Biochemist: The target is L-rhamnose mutarotase from Gammaproteobacteria, and the binder is a nanobody.

Target sequence: MSQTQQYCLILTLRDDAELIRQYDEYHQAGNVWPEVIKNICESGILDMQIYRHGEILVLLITASELFSFENMALRDRNNPKVVEWEQLMNRFHAVDDMTTTHKKWNVAKNVFDLKQHLISKG

Starting nanobody: QVQLVEYGGGSVQAGGYLRLSCVASGSILSPYYMGWYRQAPGKERELVASITTGGSTKYADSVKGRFTISRDNAKNTVYLQMNSLKPEDTAVYYCAAEYLSMIGFLYWGQGTQVTVSS

Predicted structure:
């Protein structure tokens, strides 16, 4: 099997019930633009899920070894439909709250991995 | 390949001024965010000032009223005017940029030294 990499990222939505409802609606099946979906797949992402609890989003990515955040950023900025989609999504993000040094998804630190504690062959 | 190059660092006495600039190259699109960060010896890198394509700005409390960030979108260049410099402003100053993208990726310059002597 090809090696895969897993990432967990966190983003905060604006604390506004109507904007949160609209965010969920945009991400329903059939509502995400086909060009965005195609771009995700072509960037080397094998699986992507977004979970929401209140205004906190958790993004889980499984990616091939060919994926990198830098390469995806390059593809994104050269894809007009992705740029347009991201301009729309910025309405929902807590970009204006100035909570971080950049206002996109923050990679979460993996602090526990059961497999690391089972490396010894038993 | 996006590259960020900083200019304008140097040494000045307290009360002096410097103007930093940073040119982003390697993309036709202007960066959505550009900013200046600094790192003093033994300290974490911190945001000094940032500016968006639309002109929205953010400043660290320690520099408000003394520093002004501006940008020239046609040249993909960001500037930091630093007035009333203090010894505590001594640090390596880094330019950073981010293009509009689904996940994000922050590009960094190599840094330029600013030294403020008392």
């Amino acid at each position: 099997m090809s090696q895969t990499q897993q990432y967990c990222l966190i983003l905060t939505l604006r604390d506004d019930a109507e904007l949160i409802r609209q965010y969920d609606e945009y991400h329903q099946a059939g509502n995400v633009w086909p060009e965005v979906i195609k771009n995700i797949c072509e960037s080397g992402i094998l699986d992507m899920q977004i979970y929401r609890h209140g205004e906190i989003l958790v993004l889980l990515i499984t990616a091939s070894e060919l994926f990198s955040f830098e390469n995806m950023a390059l593809r994104d900025r050269n894809n007009p439909k992705v740029v347009e989609w991201e301009q729309l999504m910025n309405r929902f993000h807590a970009v204006d709250d100035m909570t971080t040094t950049h206002k996109k998804w923050n990679v979460a630190k993996n602090v526990f991995d059961l497999k690391q504690h089972l490396i010894s062959k038993g | 390949q996006v590259q960020l190059v900083e200019y304008g660092g140097g040494s000045v006495q307290a009360g002096g001024y410097l103007r930093l600039s940073c040119v982003a190259s390697g993309s036709i699109l202007s960066p959505y965010y550009m900013g200046w960060y600094r790192q003093a010896p033994g300290k974490e890198r911190e945001l000094v000032a940032s500016i968006t394509t639309g002109g929205s700005t953010k400043y660290a409390d320690s520099v408000k009223g003394r520093f002004t960030i501006s940008r020239d979108n046609a040249k993909n260049t960001v500037y930091l005017q630093m007035n009333s410099l203090k010894p505590e402003d001594t640090a390596v100053y880094y330019c950073a940029a981010e293009y509009l993208s689904m996940i994000g990726f922050l590009y960094w310059g190599q840094g330029t030294q600013v030294t403020v002597s008392s």

What is the site like?

Structural biologist: It is mostly helical. Target I40, M48, I61, F67, F69 and M72 provide hydrophobic surface, alongside charged E70, D76 and R77 and a loop spanning M98 to W105. Every structure and binding outcome here is computed, and none is measured. Numbering is sequential along each chain, with no antibody scheme.

Biochemist: Should the nanobody edits L29->A + Y32->W + F105->I be avoided? L29 rests on target R77, Y32 grazes N90 and V95, and F105 lies against F69 and E70.

Structural biologist: Not necessarily; predicted binding is about the same, so the starting design remains the current lead. A29 keeps target R77, W32 reaches H102, and I105 meets F69 and A73. Gains and losses elsewhere may cancel out.

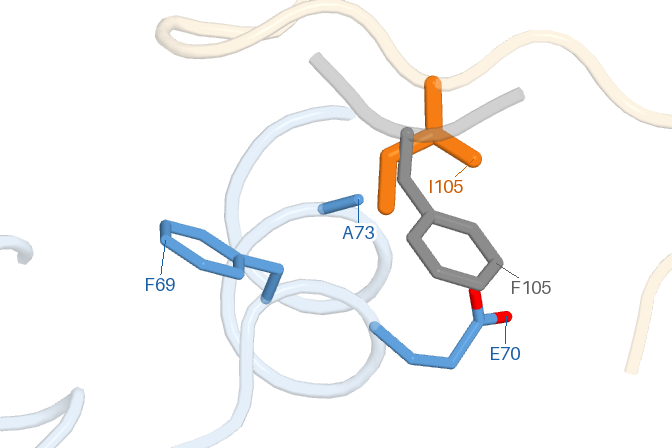
F105->I beside target F69, E70 and A73, with the old side chain gray, the new one orange and target residues blue. Here and below, any dashes link polar atoms that lie close in one sampled model; only those that persist from model to model count as bonds in the text.

Biochemist: Does Y99->W + I103->L damage binding? In CDR3, Y99 touches target R77, and I103 touches F69 and M72.

Structural biologist: It doesn't; predicted binding improves, and this mutant becomes the current lead. W99 stays on target R77, while L103 adds I61 and F67. Leucine branches farther from the backbone and probably fills this hydrophobic patch better, though either edit could contribute.

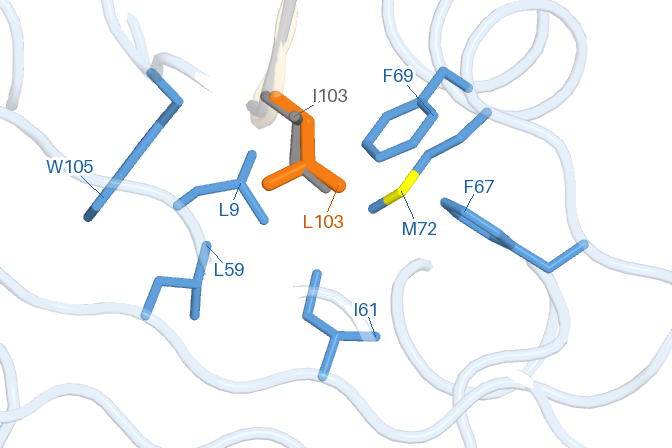
I103->L with target I61, F67, F69 and M72.

Biochemist: Would K58->H + M102->S disrupt binding? K58 contacts target T99. M102 sits against target I40, M72 and E86, with backbone hydrogen bonds to D76 and W105.

Structural biologist: Yes, predicted binding is severely disrupted, and no reliable pose emerges. Small, polar serine probably leaves methionine's hydrophobic space unfilled.

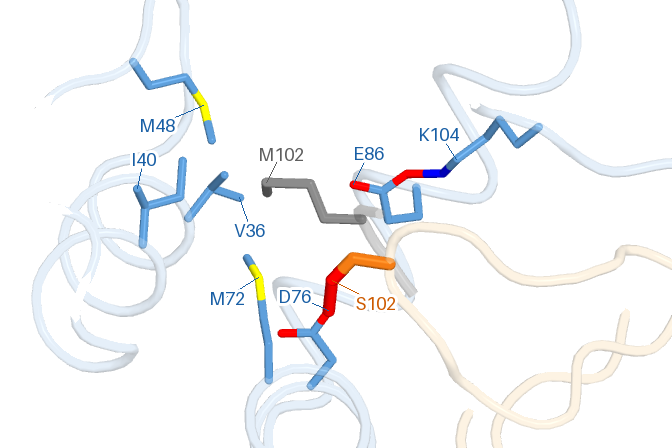
M102->S with target I40, M72 and E86.

Biochemist: How does Y33->Q + E98->D + M102->N + L106->S compare with the current lead? Besides replacing that methionine, it changes Y33 and L106, which lean on target H102, and E98, which grazes it.

Structural biologist: It is predicted to bind far more weakly, with no dependable placement. A polar residue at binder position 102 is again a suspect, but the other edits cloud the cause.

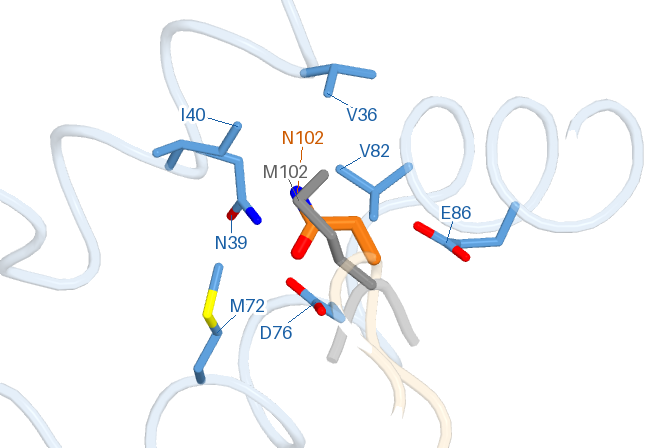
M102->N with target V36, I40 and M72.

Biochemist: Should Y32->V + G104->Y be avoided? Y32 touches target N90, while G104 has no lasting contact.

Structural biologist: Yes, predicted binding drops sharply, and the pose is uncertain. CDR3 may need glycine's small size or flexibility, although losing the Y32 ring could also matter.

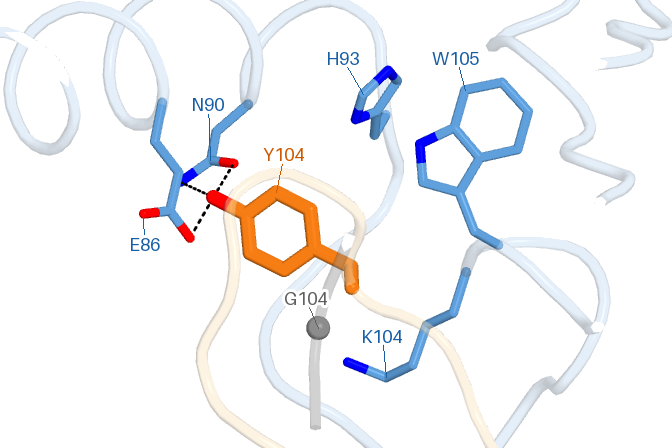
G104->Y with target E86, N90 and K104.

Biochemist: Does L29->D + K58->T + L100->N damage binding? L29 skims target R77 and V83, K58 meets T99, and L100 lies on E86 and Q87.

Structural biologist: It does; modelled binding suffers badly. The nanobody shifts, N100 meets target K103, and D29 and T58 find no stable partners. Binder Y33 loses target H102, and binder Y107 loses its hydrogen bond to R77. The leucines may help seat the nanobody against the helices.

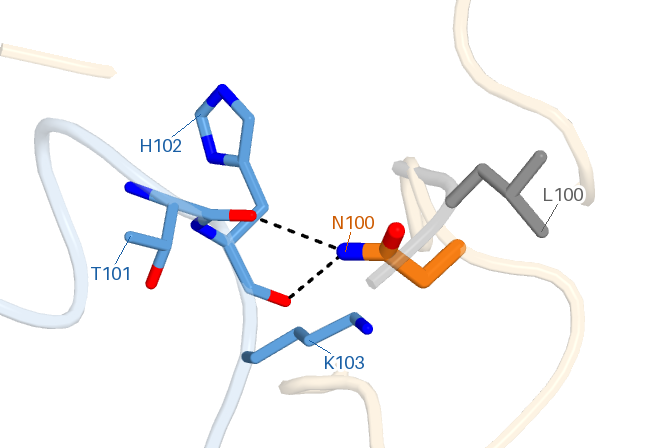
L100->N with target T101, H102 and K103, the old binder overlaid on the new pose.

Biochemist: Would S27->P + G104->S disrupt binding? S27 only brushes target R77, and G104 has no consistent partner.

Structural biologist: Yes, the predicted loss is large, with no trustworthy pose. The contacts don't explain it; adding proline or removing glycine may distort the loops.

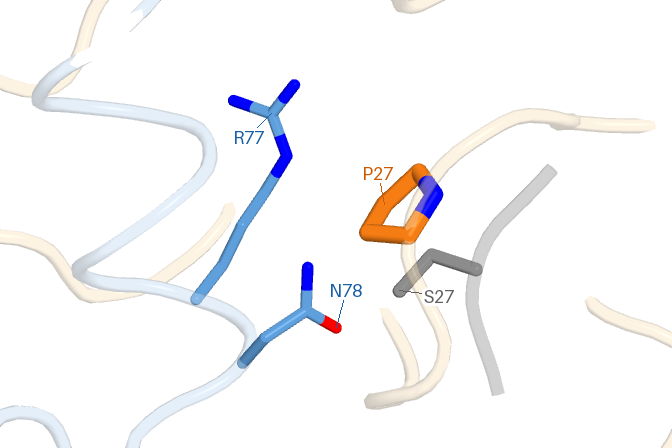
S27->P with target R77 and N78.

Biochemist: How does S50->L + S56->Q + L103->T compare with the current lead? Neither CDR2 serine holds the target, while L103 nestles among target I61, F67, F69 and M72.

Structural biologist: It is expected to bind much more weakly and cannot be placed confidently. Threonine is probably too short and polar for that patch, though the serine edits may also hurt.

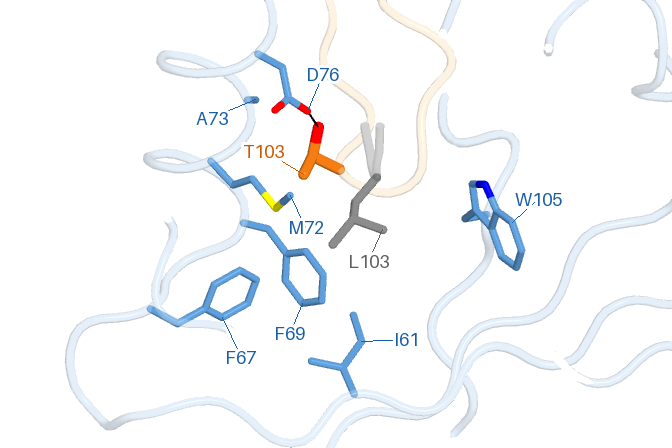
L103->T with target I61, F67, F69 and M72.

Biochemist: Should L29->V + Y32->T + F105->R + Y107->F be avoided? L29 grazes target R77 and V83, Y32 meets N90, and F105 covers F69 and E70. Y107 touches target E70 and hydrogen-bonds to R77.

Structural biologist: Yes, predicted binding falls steeply, leaving no clear pose. A charged arginine may suit target F69 poorly, but no edit is isolated.

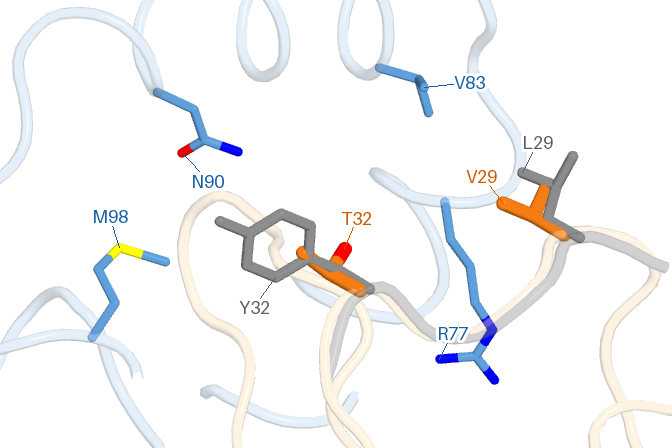
L29->V + Y32->T overlaid on the earlier pose, with target R77, V83 and N90.

Biochemist: Does L100->Y + G104->F + Y107->Q damage binding? L100 contacts target E86 and Q87, G104 has no regular contact, and Y107 engages E70 and R77.

Structural biologist: It does; computed binding suffers greatly, and the pose is unresolved. Another loss with binder G104 replaced suggests the loop needs glycine, though that edit never comes alone.

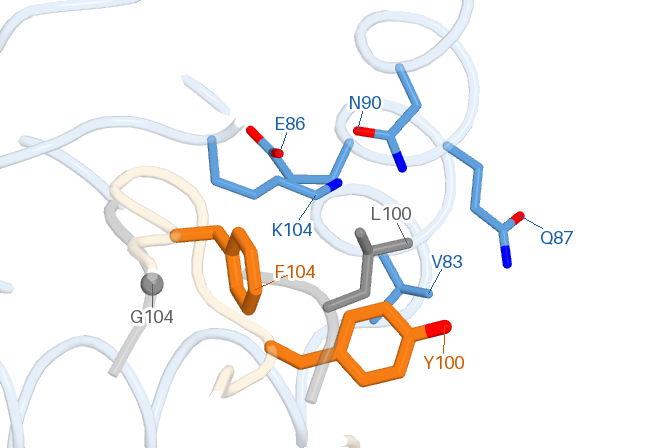
L100->Y + G104->F with target E86, Q87 and N90.

Biochemist: Would T52->L + T53->S + M102->F + L106->V disrupt binding? The threonines lack stable contacts, M102 sits against target I40, M72 and E86, and L106 touches target H102.

Structural biologist: No, it enhances predicted binding, and all these edits enter the current lead. F102 keeps methionine's contacts and adds target V36 and M48, while binder Y37 gains target T101. L52 and V106 only graze the target, and S53 has no steady partner. The ring plausibly fills the hydrophobic pocket more fully, though it cannot take sole credit.

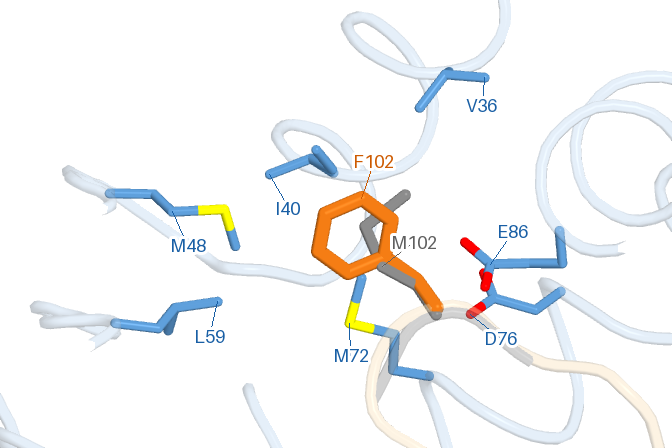
M102->F with target V36, I40, M48 and M72.

Biochemist: How does Y33->W + S101->T compare with the current lead? Y33 rests on target H102, and S101 on A73 and D76.

Structural biologist: It is predicted to bind far more weakly. W33 moves to target T100, T101 adds target R77 and a backbone hydrogen bond to K104, and binder F102 loses V36. The contacts don't readily explain so large a drop; extra bulk may unsettle CDR3.

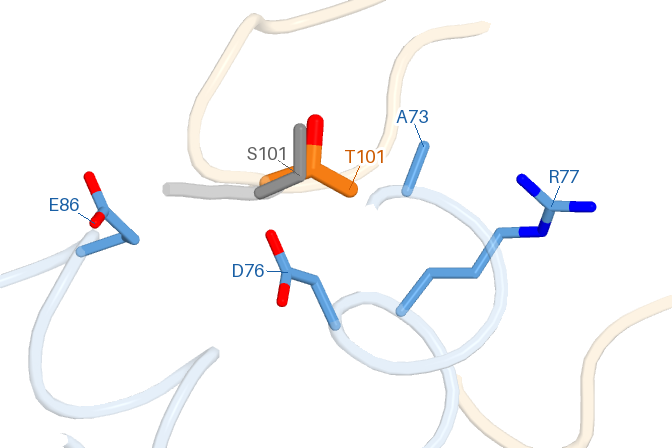
S101->T with target A73, D76 and R77.

Biochemist: Should L29->H + Y59->M + F102->D + V106->L be avoided? F102 fills the pocket. L29 brushes target R77 and N78, Y59 brushes M98, and V106 brushes K103.

Structural biologist: Yes, predicted binding plunges, with no credible pose. Burying aspartate's charge among hydrophobic residues, near acidic target D76 and E86, is the likeliest problem.

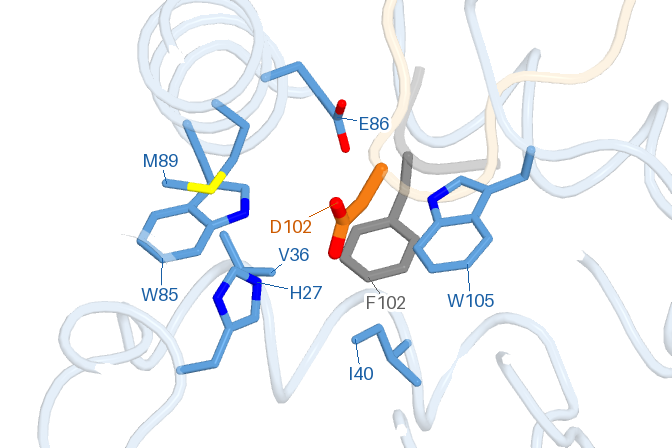
F102->D with target V36, I40 and E86.

Biochemist: Does Y32->L + L52->Y + L100->W + F105->L damage binding? Y32 and L52 skim target H102, with Y32 also near N90. L100 meets target Q87, and F105 covers F69, E70 and A73.

Structural biologist: It does; modelled binding suffers heavily, and placement is uncertain. Tryptophan may crowd the target helix, but the edits' effects cannot be separated.

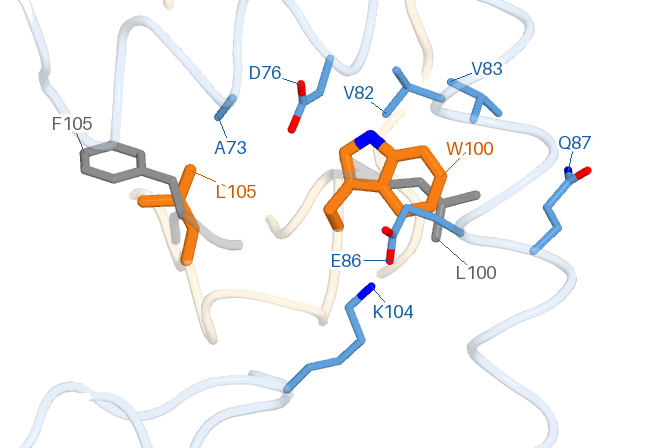
L100->W + F105->L overlaid on the earlier pose, with target A73, V83 and Q87.

Biochemist: Would G26->L + L29->F + Y107->F disrupt binding? G26 has no lasting contact, L29 grazes target R77 and N78, and Y107 touches E70 and hydrogen-bonds to R77.

Structural biologist: No, predicted binding strengthens, making this the current lead. L26 brushes target R77, F29 settles on P80 and V83, and F107 covers E70, A73 and L74. Binder Q3 now hydrogen-bonds to target R77, I28 gains N78, and L100 gains V83, although F102 loses its backbone bond to W105. Broader nonpolar packing may outweigh the lost bonds.

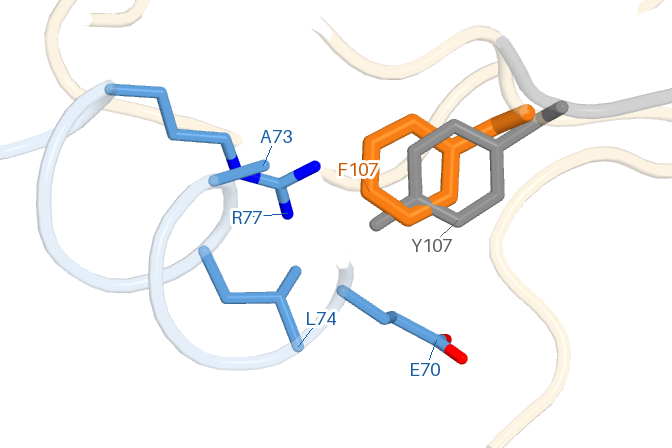
Y107->F with target E70, A73, L74 and R77.

Biochemist: How does S101->F + F105->I + V106->Q compare with the current lead? S101 tucks against target A73 and D76, with a backbone hydrogen bond to K104. F105 covers target F69, E70 and A73, and V106 grazes H102.

Structural biologist: It is predicted to bind much more weakly, without a reliable pose. Since F105->I appears in a neutral mutant earlier, crowding by phenylalanine at binder position 101 is the stronger suspect.

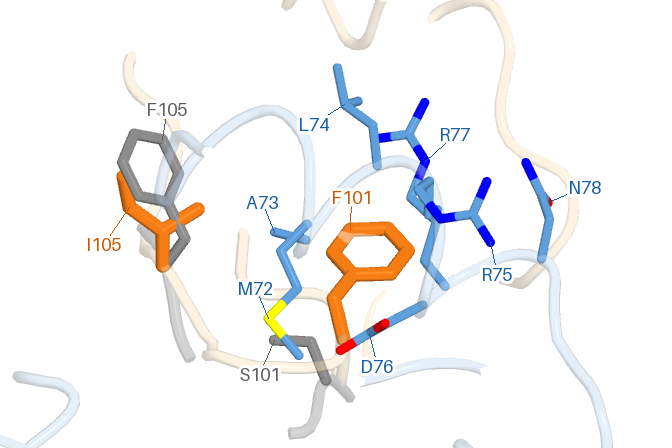
S101->F + F105->I overlaid on the earlier pose, with target A73, D76 and R77.

Biochemist: Which design comes out best overall?

Structural biologist: The one carrying G26->L + L29->F + T52->L + T53->S + Y99->W + M102->F + I103->L + L106->V + Y107->F. It is predicted to bind far better than the start, with a confidently modelled interface.

Final sequence: QVQLVEYGGGSVQAGGYLRLSCVASLSIFSPYYMGWYRQAPGKERELVASILSGGSTKYADSVKGRFTISRDNAKNTVYLQMNSLKPEDTAVYYCAAEWLSFLGFVFWGQGTQVTVSS

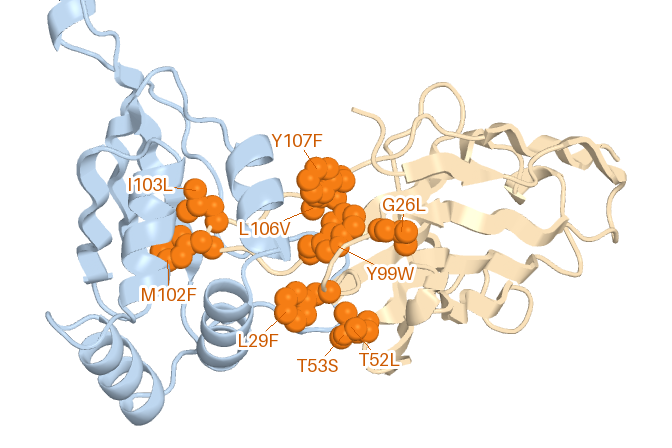
The final complex, with the target pale blue, the binder pale orange and side chains that differ from the start as orange spheres.

Biochemist: What does this target want from a binder?

Structural biologist: The predictions favor a hydrophobic CDR3 core: binder F102 among target V36, I40, M48 and M72, and binder L103 against I61, F67, F69 and M72. Backbone hydrogen bonds to target D76 and K104 secure the loop. Around it, binder F29, W99, L100, F105 and F107 lay aromatic or aliphatic side chains along the helices, while framework Q3 and Y37 hydrogen-bond to target R77 and T100.

They also favor keeping binder S101 and G104 small, and avoiding polar or charged side chains at 100, 102, 103 and 105. Because every mutant combines edits, each of these preferences remains an inference.